Engineer: The target is a hemerythrin HHE cation binding domain-containing protein from Sediminibacterium. Its site is a mostly helical surface that mixes charged and nonpolar side chains.

The target sequence is: MKRHIALQPLSREHHSGLLLAQLLRNDMPNYKGMPADTAGKIVYAKAYFQQTLLSHFEKEERIYEQCSGLTKELDTLLTEILAEHEALKQVFTQLDSVTTREDQLNEIGILLNDHIRKEEKQLFPMLEQYCDEALFEKFRLLL

The starting binder is a nanobody: EVQLVESGGGLVQAGGSLRLSCVASGINISSGLQAWYRQPPGNERDWVATIIVDFLIYADSVKGRFTVSRDNAKNTLYLQMNSLEPEDTATYYCWDFRNSIWGQGTLVTVSS

A model of the two together, with the target as the first chain:
Amino acid sequence: MKRHIALQPLSREHHSGLLLAQLLRNDMPNYKGMPADTAGKIVYAKAYFQQTLLSHFEKEERIYEQCSGLTKELDTLLTEILAEHEALKQVFTQLDSVTTREDQLNEIGILLNDHIRKEEKQLFPMLEQYCDEALFEKFRLLL
Amino acid sequence: EVQLVESGGGLVQAGGSLRLSCVASGINISSGLQAWYRQPPGNERDWVATIIVDFLIYADSVKGRFTVSRDNAKNTLYLQMNSLEPEDTATYYCWDFRNSIWGQGTLVTVSS
Repeated sequence: MKRHIALQPLSREHHSGLLLAQLLRNDMPNYKGMPADTAGKIVYAKAYFQQTLLSHFEKEERIYEQCSGLTKELDTLLTEILAEHEALKQVFTQLDSVTTREDQLNEIGILLNDHIRKEEKQLFPMLEQYCDEALFEKFRLLL
Repeated sequence: EVQLVESGGGLVQAGGSLRLSCVASGINISSGLQAWYRQPPGNERDWVATIIVDFLIYADSVKGRFTVSRDNAKNTLYLQMNSLEPEDTATYYCWDFRNSIWGQGTLVTVSS
């Protein structure tokens, strides 16, 4: 099933977010051209957060606000996702190349991976089920 | 059964201290990310503090007064609250990111 065209820009950003999650984990292979050491990974992650991930969360939050109240099931999932956004913003903001350890980066990578997959596998399908085309046109303007 | 249970709330005078506990059952909170939130009467739930492994992050309003810790052997998260102010009056909740689960909350009332 093809992702609704209004959500496709967010799904494309999820691809690079999953690559970041892979970089941060210690149980995944490093891909060519990426930092291999903890300090390098932190520098990359902080830059990615400021340049891409923070804006990505803000765009999602703008469209999620428009979905409030459509169904109780969707509201419950949105509440979970928004709490995850808050937590992820906090941990990325506090990354420090001197004090942050490899095991902490690994946990952040796992959390980011799980968050993105929850959006792609649970939330976006629910948006496609419950939002009408007028609401999706509104999403396009807010992204 | 998976649950988080907070305890340790109560009535305390301004300047006093309380230690809250959050005991996890059916899940392991020795890894991942956990947080404390609070909901003042008639207000929305506000973030207080976060722990991921031993990485600690605090809201500006509680820095220097509140301390989070975790006892992995007891599967318990703690919030030590010192120098309490009437503005700290709230129901305090613990939260686990991976399982998307909240506790039922414990009420803290700080009298002037």

Analyst: Numbering runs sequentially along each chain, not by an antibody scheme. All structures and effects on binding here are computed rather than measured.

Engineer: What comes of serine 31 to lysine in CDR1, with isoleucine 57 to alanine in CDR2?

Analyst: The design ranks better and becomes the parent. Binder Ile57 lies against the target's Gln90, Val91 and Gln94. Alanine keeps only Gln94, while binder Ile52 and Phe55 now reach Val91, perhaps because there is more room. Position 31 grazes target Glu107 either way, and neither mutation can be credited alone.

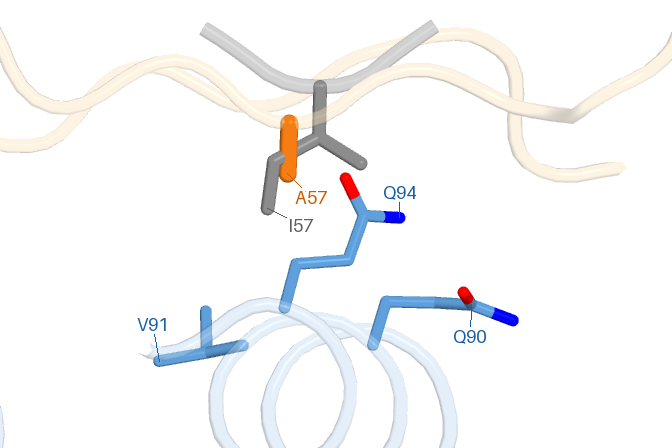
Isoleucine 57 to alanine beside target Gln90, Val91 and Gln94, with the old side chain gray, the new one orange and target residues blue. The close-ups each come from a single predicted structure, whose polar contacts are dashed; some don't hold up in repeat predictions, and the text doesn't count them.

Engineer: And aspartate 54 to glutamate on that parent?

Analyst: The calculation disfavors it. The salt bridge to target Arg101 survives, but the hydrogen bond to target Gln104 goes. In this pose, the extra methylene may make it harder to satisfy both partners.

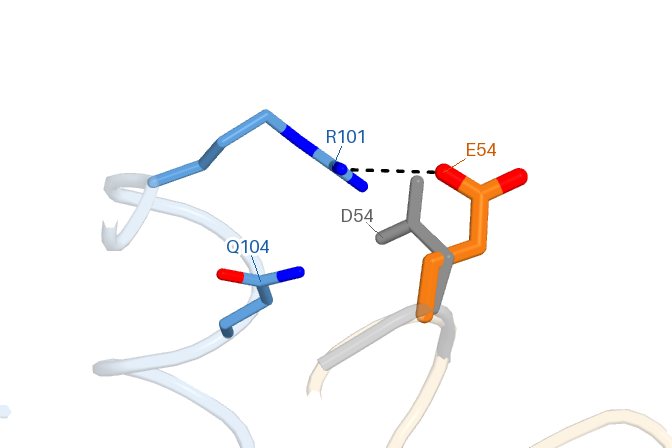
Aspartate 54 to glutamate, with target Arg101 and Gln104.

Engineer: What about valine 53 to serine with phenylalanine 97 to asparagine?

Analyst: That ranks far worse. In CDR3, Phe97 rests on the target's Glu84, Leu88 and Leu111; asparagine hydrogen-bonds to Glu84 but leaves both leucines. Position 53 stays marginal, and binder Gly32 loses its backbone hydrogen bond to target Glu107. Lost nonpolar packing is a plausible cause.

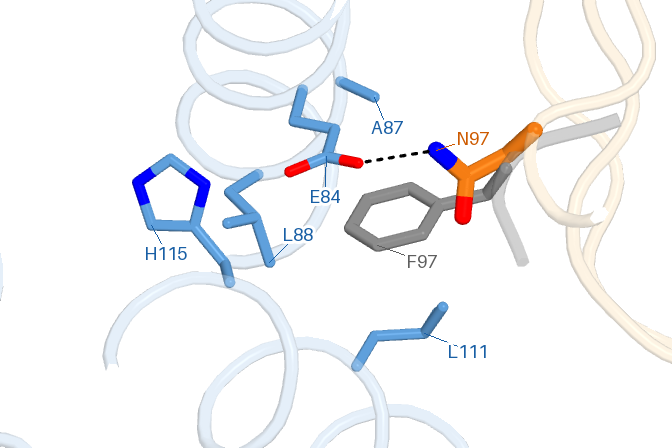
Phenylalanine 97 to asparagine, near target Glu84, Leu88 and Leu111.

Engineer: Isoleucine 52 to leucine, together with serine 100 to tryptophan?

Analyst: They are expected to hurt badly. Binder Ile52 meets the target's Val91, Glu107 and Ile108, while Ser100 in CDR3 touches target Glu80 and hydrogen-bonds to target Lys118. The mutant has no reliable predicted placement, so its contacts cannot show which mutation is responsible.

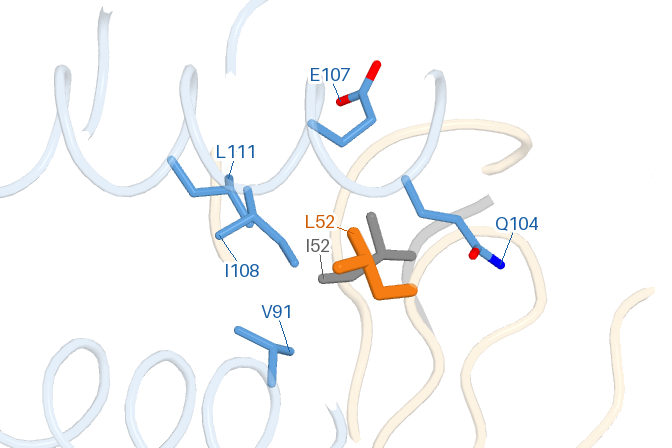
Isoleucine 52 to leucine, among target Val91, Glu107 and Ile108.

Engineer: How do valine 53 to threonine and tryptophan 95 to phenylalanine fare?

Analyst: They are strongly disfavored, and the pose is again uncertain. Binder Val53 only skims the target, whereas Trp95 in CDR3 spans the target's Ala83, Glu84 and Ala87. A smaller ring may cover that patch poorly, though the mutations are not separated.

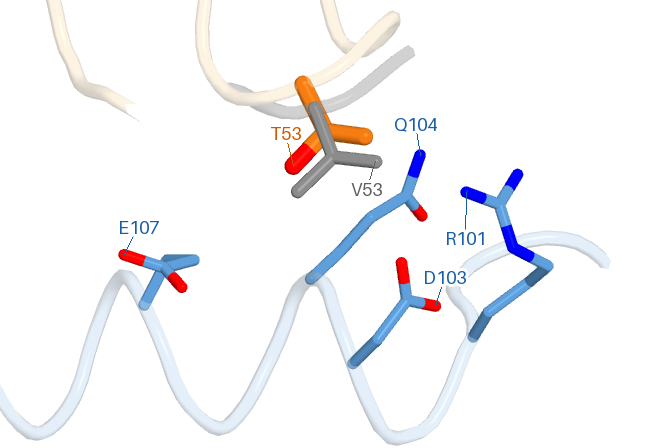
Valine 53 to threonine, near target Arg101, Asp103, Gln104 and Glu107.

Engineer: And phenylalanine 55 to valine?

Analyst: It ranks far worse. The CDR2 ring contacts the target's Val91, Gln94, Leu95 and Gln104, and valine retains only Gln94. Binder Tyr58 also loses its backbone hydrogen bond to that glutamine. Valine seems too short to fill the space.

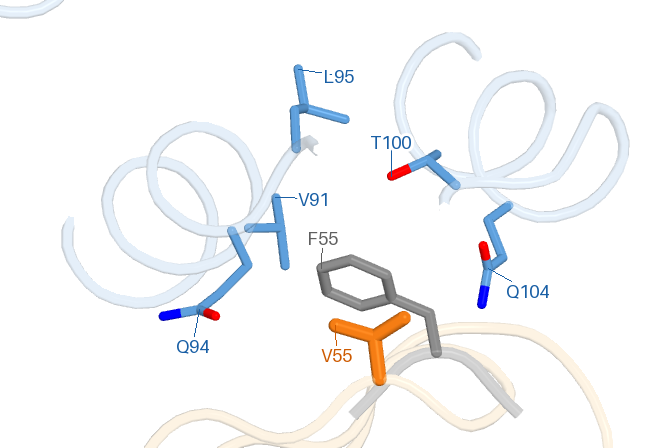
Phenylalanine 55 to valine, with target Val91, Gln94, Leu95 and Gln104.

Engineer: What of phenylalanine 97 to methionine plus arginine 98 to lysine?

Analyst: The ranking is about the same, so the parent stays. Methionine keeps the ring's contacts with target Glu84, Leu88 and Leu111, suggesting that a flexible nonpolar chain can serve here. Binder Arg98 only brushes target Ile110, and lysine finds no lasting partner.

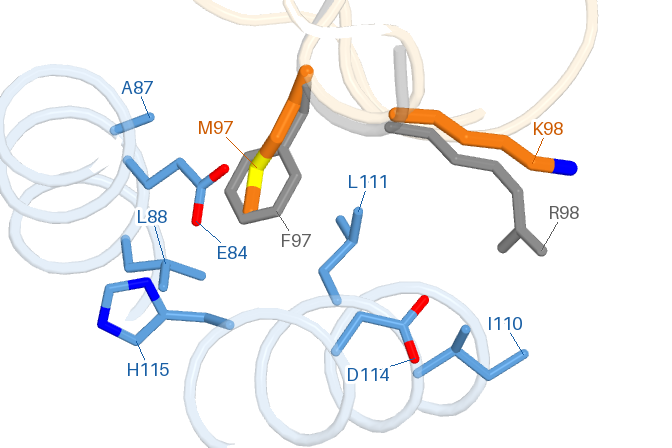
Phenylalanine 97 to methionine and arginine 98 to lysine, near target Glu84, Leu88, Ile110 and Leu111.

Engineer: Glycine 32 to phenylalanine, in CDR1?

Analyst: The calculation strongly disfavors it. The backbone hydrogen bond to target Glu107 gives way to simple packing against that residue. Having no side chain probably lets glycine approach more closely than a bulky ring allows.

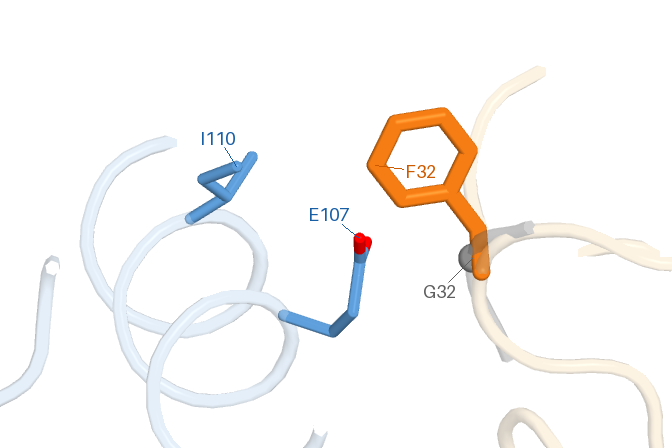
Glycine 32 to phenylalanine, beside target Glu107 and Ile110.

Engineer: How about tyrosine 58 to isoleucine with arginine 98 to lysine?

Analyst: The design ranks level with the parent and is not kept. Position 58 hydrogen-bonds to target Gln94 through its backbone, which isoleucine also supplies. Position 98 gives up only its faint touch on target Ile110.

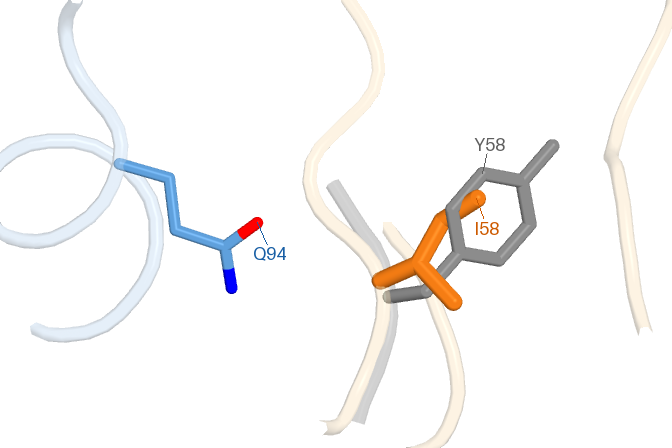
Tyrosine 58 to isoleucine, with target Gln94.

Engineer: And serine 100 to arginine?

Analyst: That is expected to hurt. Arginine still touches target Glu80 and adds a hydrogen bond to target Gln122, but serine's bond to target Lys118 is replaced by two positive charges close together. Repulsion may outweigh the gains, which include hydrogen bonds from binder Trp95 and Trp102 to Glu80.

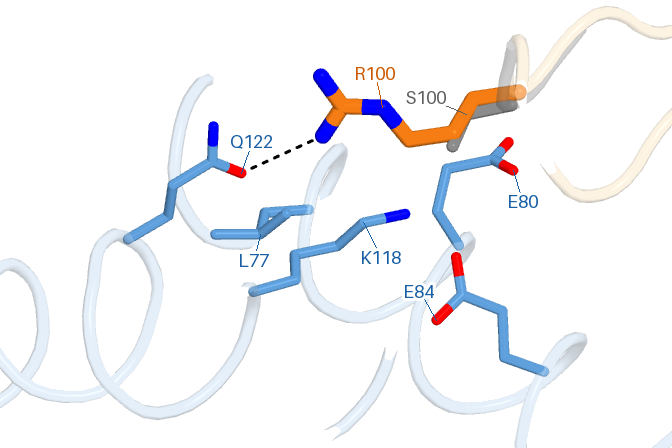
Serine 100 to arginine, near target Glu80, Lys118 and Gln122.

Engineer: What happens with valine 53 to leucine and serine 100 to glutamine?

Analyst: The ranking hardly moves, and the parent stands. Leucine makes fuller contact with the target's Asp103, Gln104 and Glu107. Neutral glutamine stays on target Glu80 and hydrogen-bonds to target Glu84 in place of Lys118. The extra contacts bring no net predicted benefit.

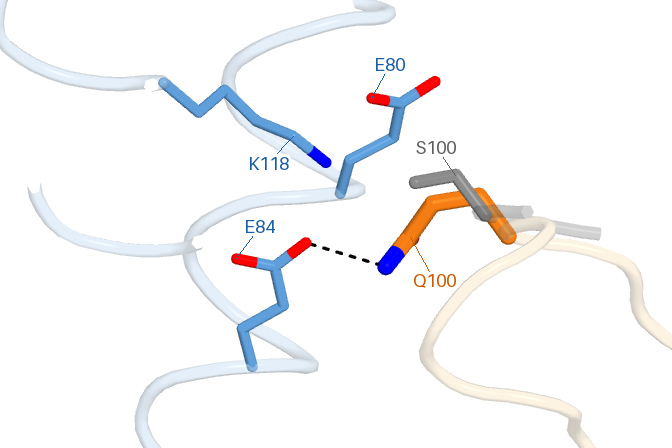
Serine 100 to glutamine, with target Glu80, Glu84 and Lys118.

Engineer: Valine 53 to serine by itself?

Analyst: It ranks worse. Both residues merely skim the target's Arg101, Asp103 and Gln104, and losing a light touch on target Glu107 explains little. The drop is smaller than when asparagine 97 accompanies it, suggesting that the asparagine adds its own cost.

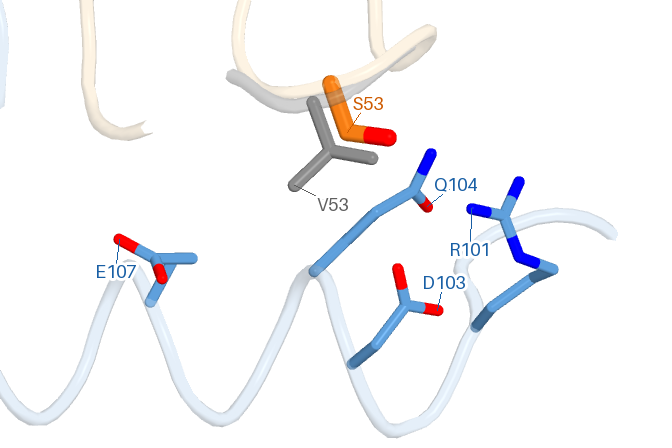
Valine 53 to serine, beside target Arg101, Asp103, Gln104 and Glu107.

Engineer: What about leucine 33 to valine with arginine 98 to methionine?

Analyst: The pair is heavily disfavored, with no dependable pose. Leu33 in CDR1 sits on the target's Ala87 and Leu111, while binder Arg98 is peripheral. Shortening the leucine may leave a nonpolar gap, but its effect is not isolated.

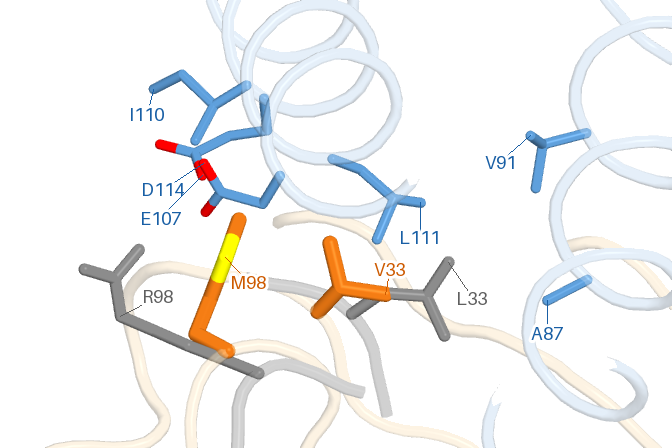
Leucine 33 to valine and arginine 98 to methionine, near target Ala87, Ile110 and Leu111.

Engineer: Isoleucine 52 to valine, plus valine 53 to histidine?

Analyst: They are expected to make little difference and are not carried forward. Binder Val52 keeps target Glu107 and trades the target's Val91 and Ile108 for Leu111, while binder His53 stays at the edge. Binder Trp95 gains a hydrogen bond to target Glu80, so gains and losses may balance.

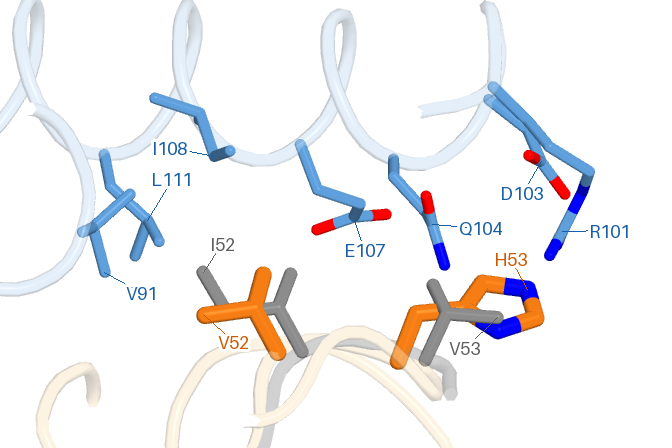
Isoleucine 52 to valine and valine 53 to histidine, with target Val91, Arg101, Glu107, Ile108 and Leu111.

Engineer: And phenylalanine 55 to tyrosine?

Analyst: That design ranks far worse and cannot be placed with confidence. Tyrosine adds just a hydroxyl, so the space by target Val91 and Leu95 may lack room or a polar partner for it. Together with the valine result, this suggests a close fit for phenylalanine.

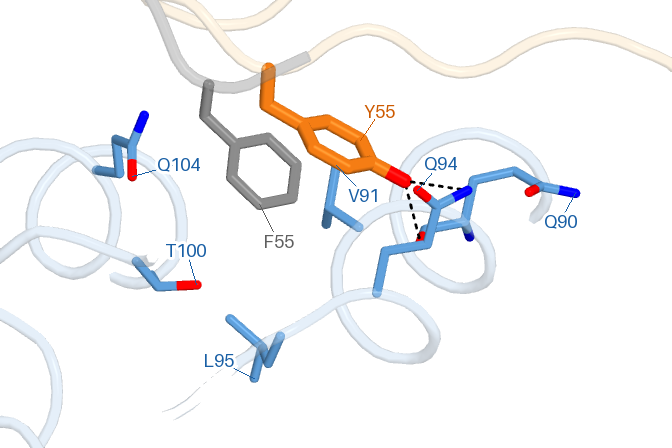
Phenylalanine 55 to tyrosine, among target Val91, Gln94, Leu95 and Gln104.

Engineer: How do leucine 33 to tyrosine and aspartate 54 to glutamate fare?

Analyst: The calculation favors them, making this the new parent. Binder Tyr33 keeps target Leu111 and exchanges target Ala87 for Glu84, while binder Glu54 holds both the salt bridge to target Arg101 and the hydrogen bond to target Gln104.

The pose shifts, bringing framework Tyr37 against target Thr79 and Ala83, and moving framework Trp47 from target Gln90 to Ala83. Hydrogen bonds from binder Gly32 to target Glu107 and from Tyr37 to the Ala83 backbone are lost. Since glutamate alone ranks worse, tyrosine probably either drives the gain or creates a pose that suits the longer acid.

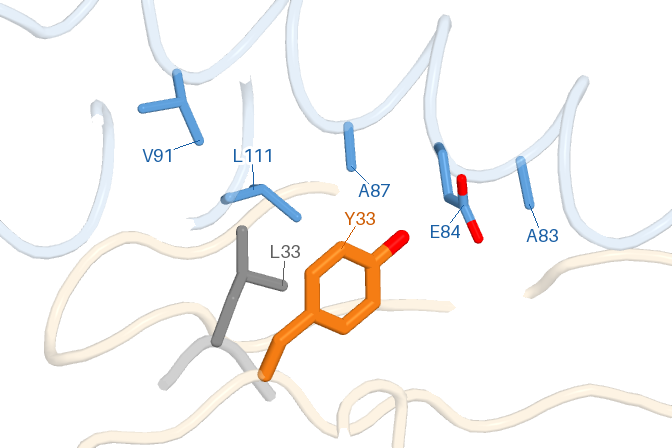
Leucine 33 to tyrosine, near target Glu84, Ala87 and Leu111.

Engineer: On that parent, asparagine 28 to threonine?

Analyst: It ranks better and is kept. Neither residue at this CDR1 position touches the target consistently, so direct contacts do not explain it. The effect may be indirect: binder Lys31, Ile52 and Val53 gain packing against target Glu107, Val91 and Gln104, respectively.

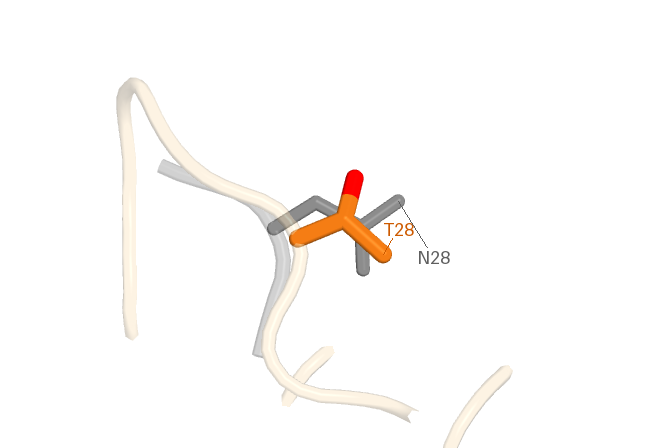
Asparagine 28 to threonine, with no target residue close enough to draw.

Engineer: Which design is best overall?

Analyst: That one, carrying Thr28, Lys31, Tyr33, Glu54 and Ala57. It ranks far better than the start, with a confidently predicted interface.

Its sequence is: EVQLVESGGGLVQAGGSLRLSCVASGITISKGYQAWYRQPPGNERDWVATIIVEFLAYADSVKGRFTVSRDNAKNTLYLQMNSLEPEDTATYYCWDFRNSIWGQGTLVTVSS

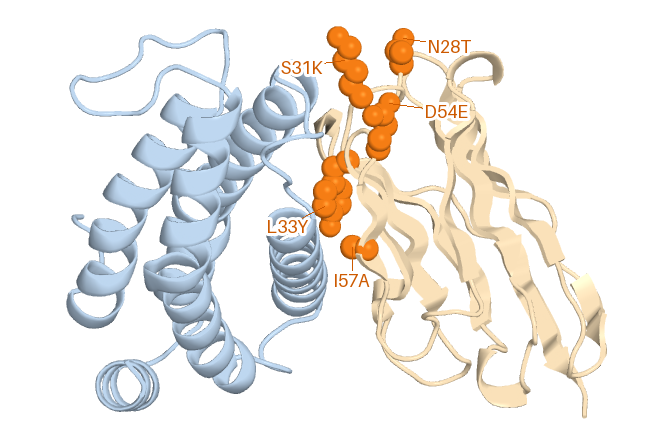
The final complex, with the target pale blue, the binder pale orange and side chains that differ from the start as orange spheres.

Engineer: So what does this target want from a binder?

Analyst: The predictions favor well-fitted nonpolar side chains over the target's Val91, Leu95, Ile108 and Leu111. On the binder, that means phenylalanine at 55, a branched residue such as isoleucine at 52, and phenylalanine or methionine at 97. Around this core, they favor an acid at 54 facing target Arg101, with glutamate preferred only alongside Tyr33. Alanine at 57 is favored together with Lys31, as is threonine at 28 on its own. Binder Tyr37, Trp47 and Trp95 extend the interface along the helix bearing target Glu80 and Ala83.

They argue against valine or tyrosine at 55, a bulky ring at 32, serine at 53, asparagine at 97, and a positive charge at 100 beside target Lys118. Those warnings come from before the pose shifts, so they are less certain for the final design.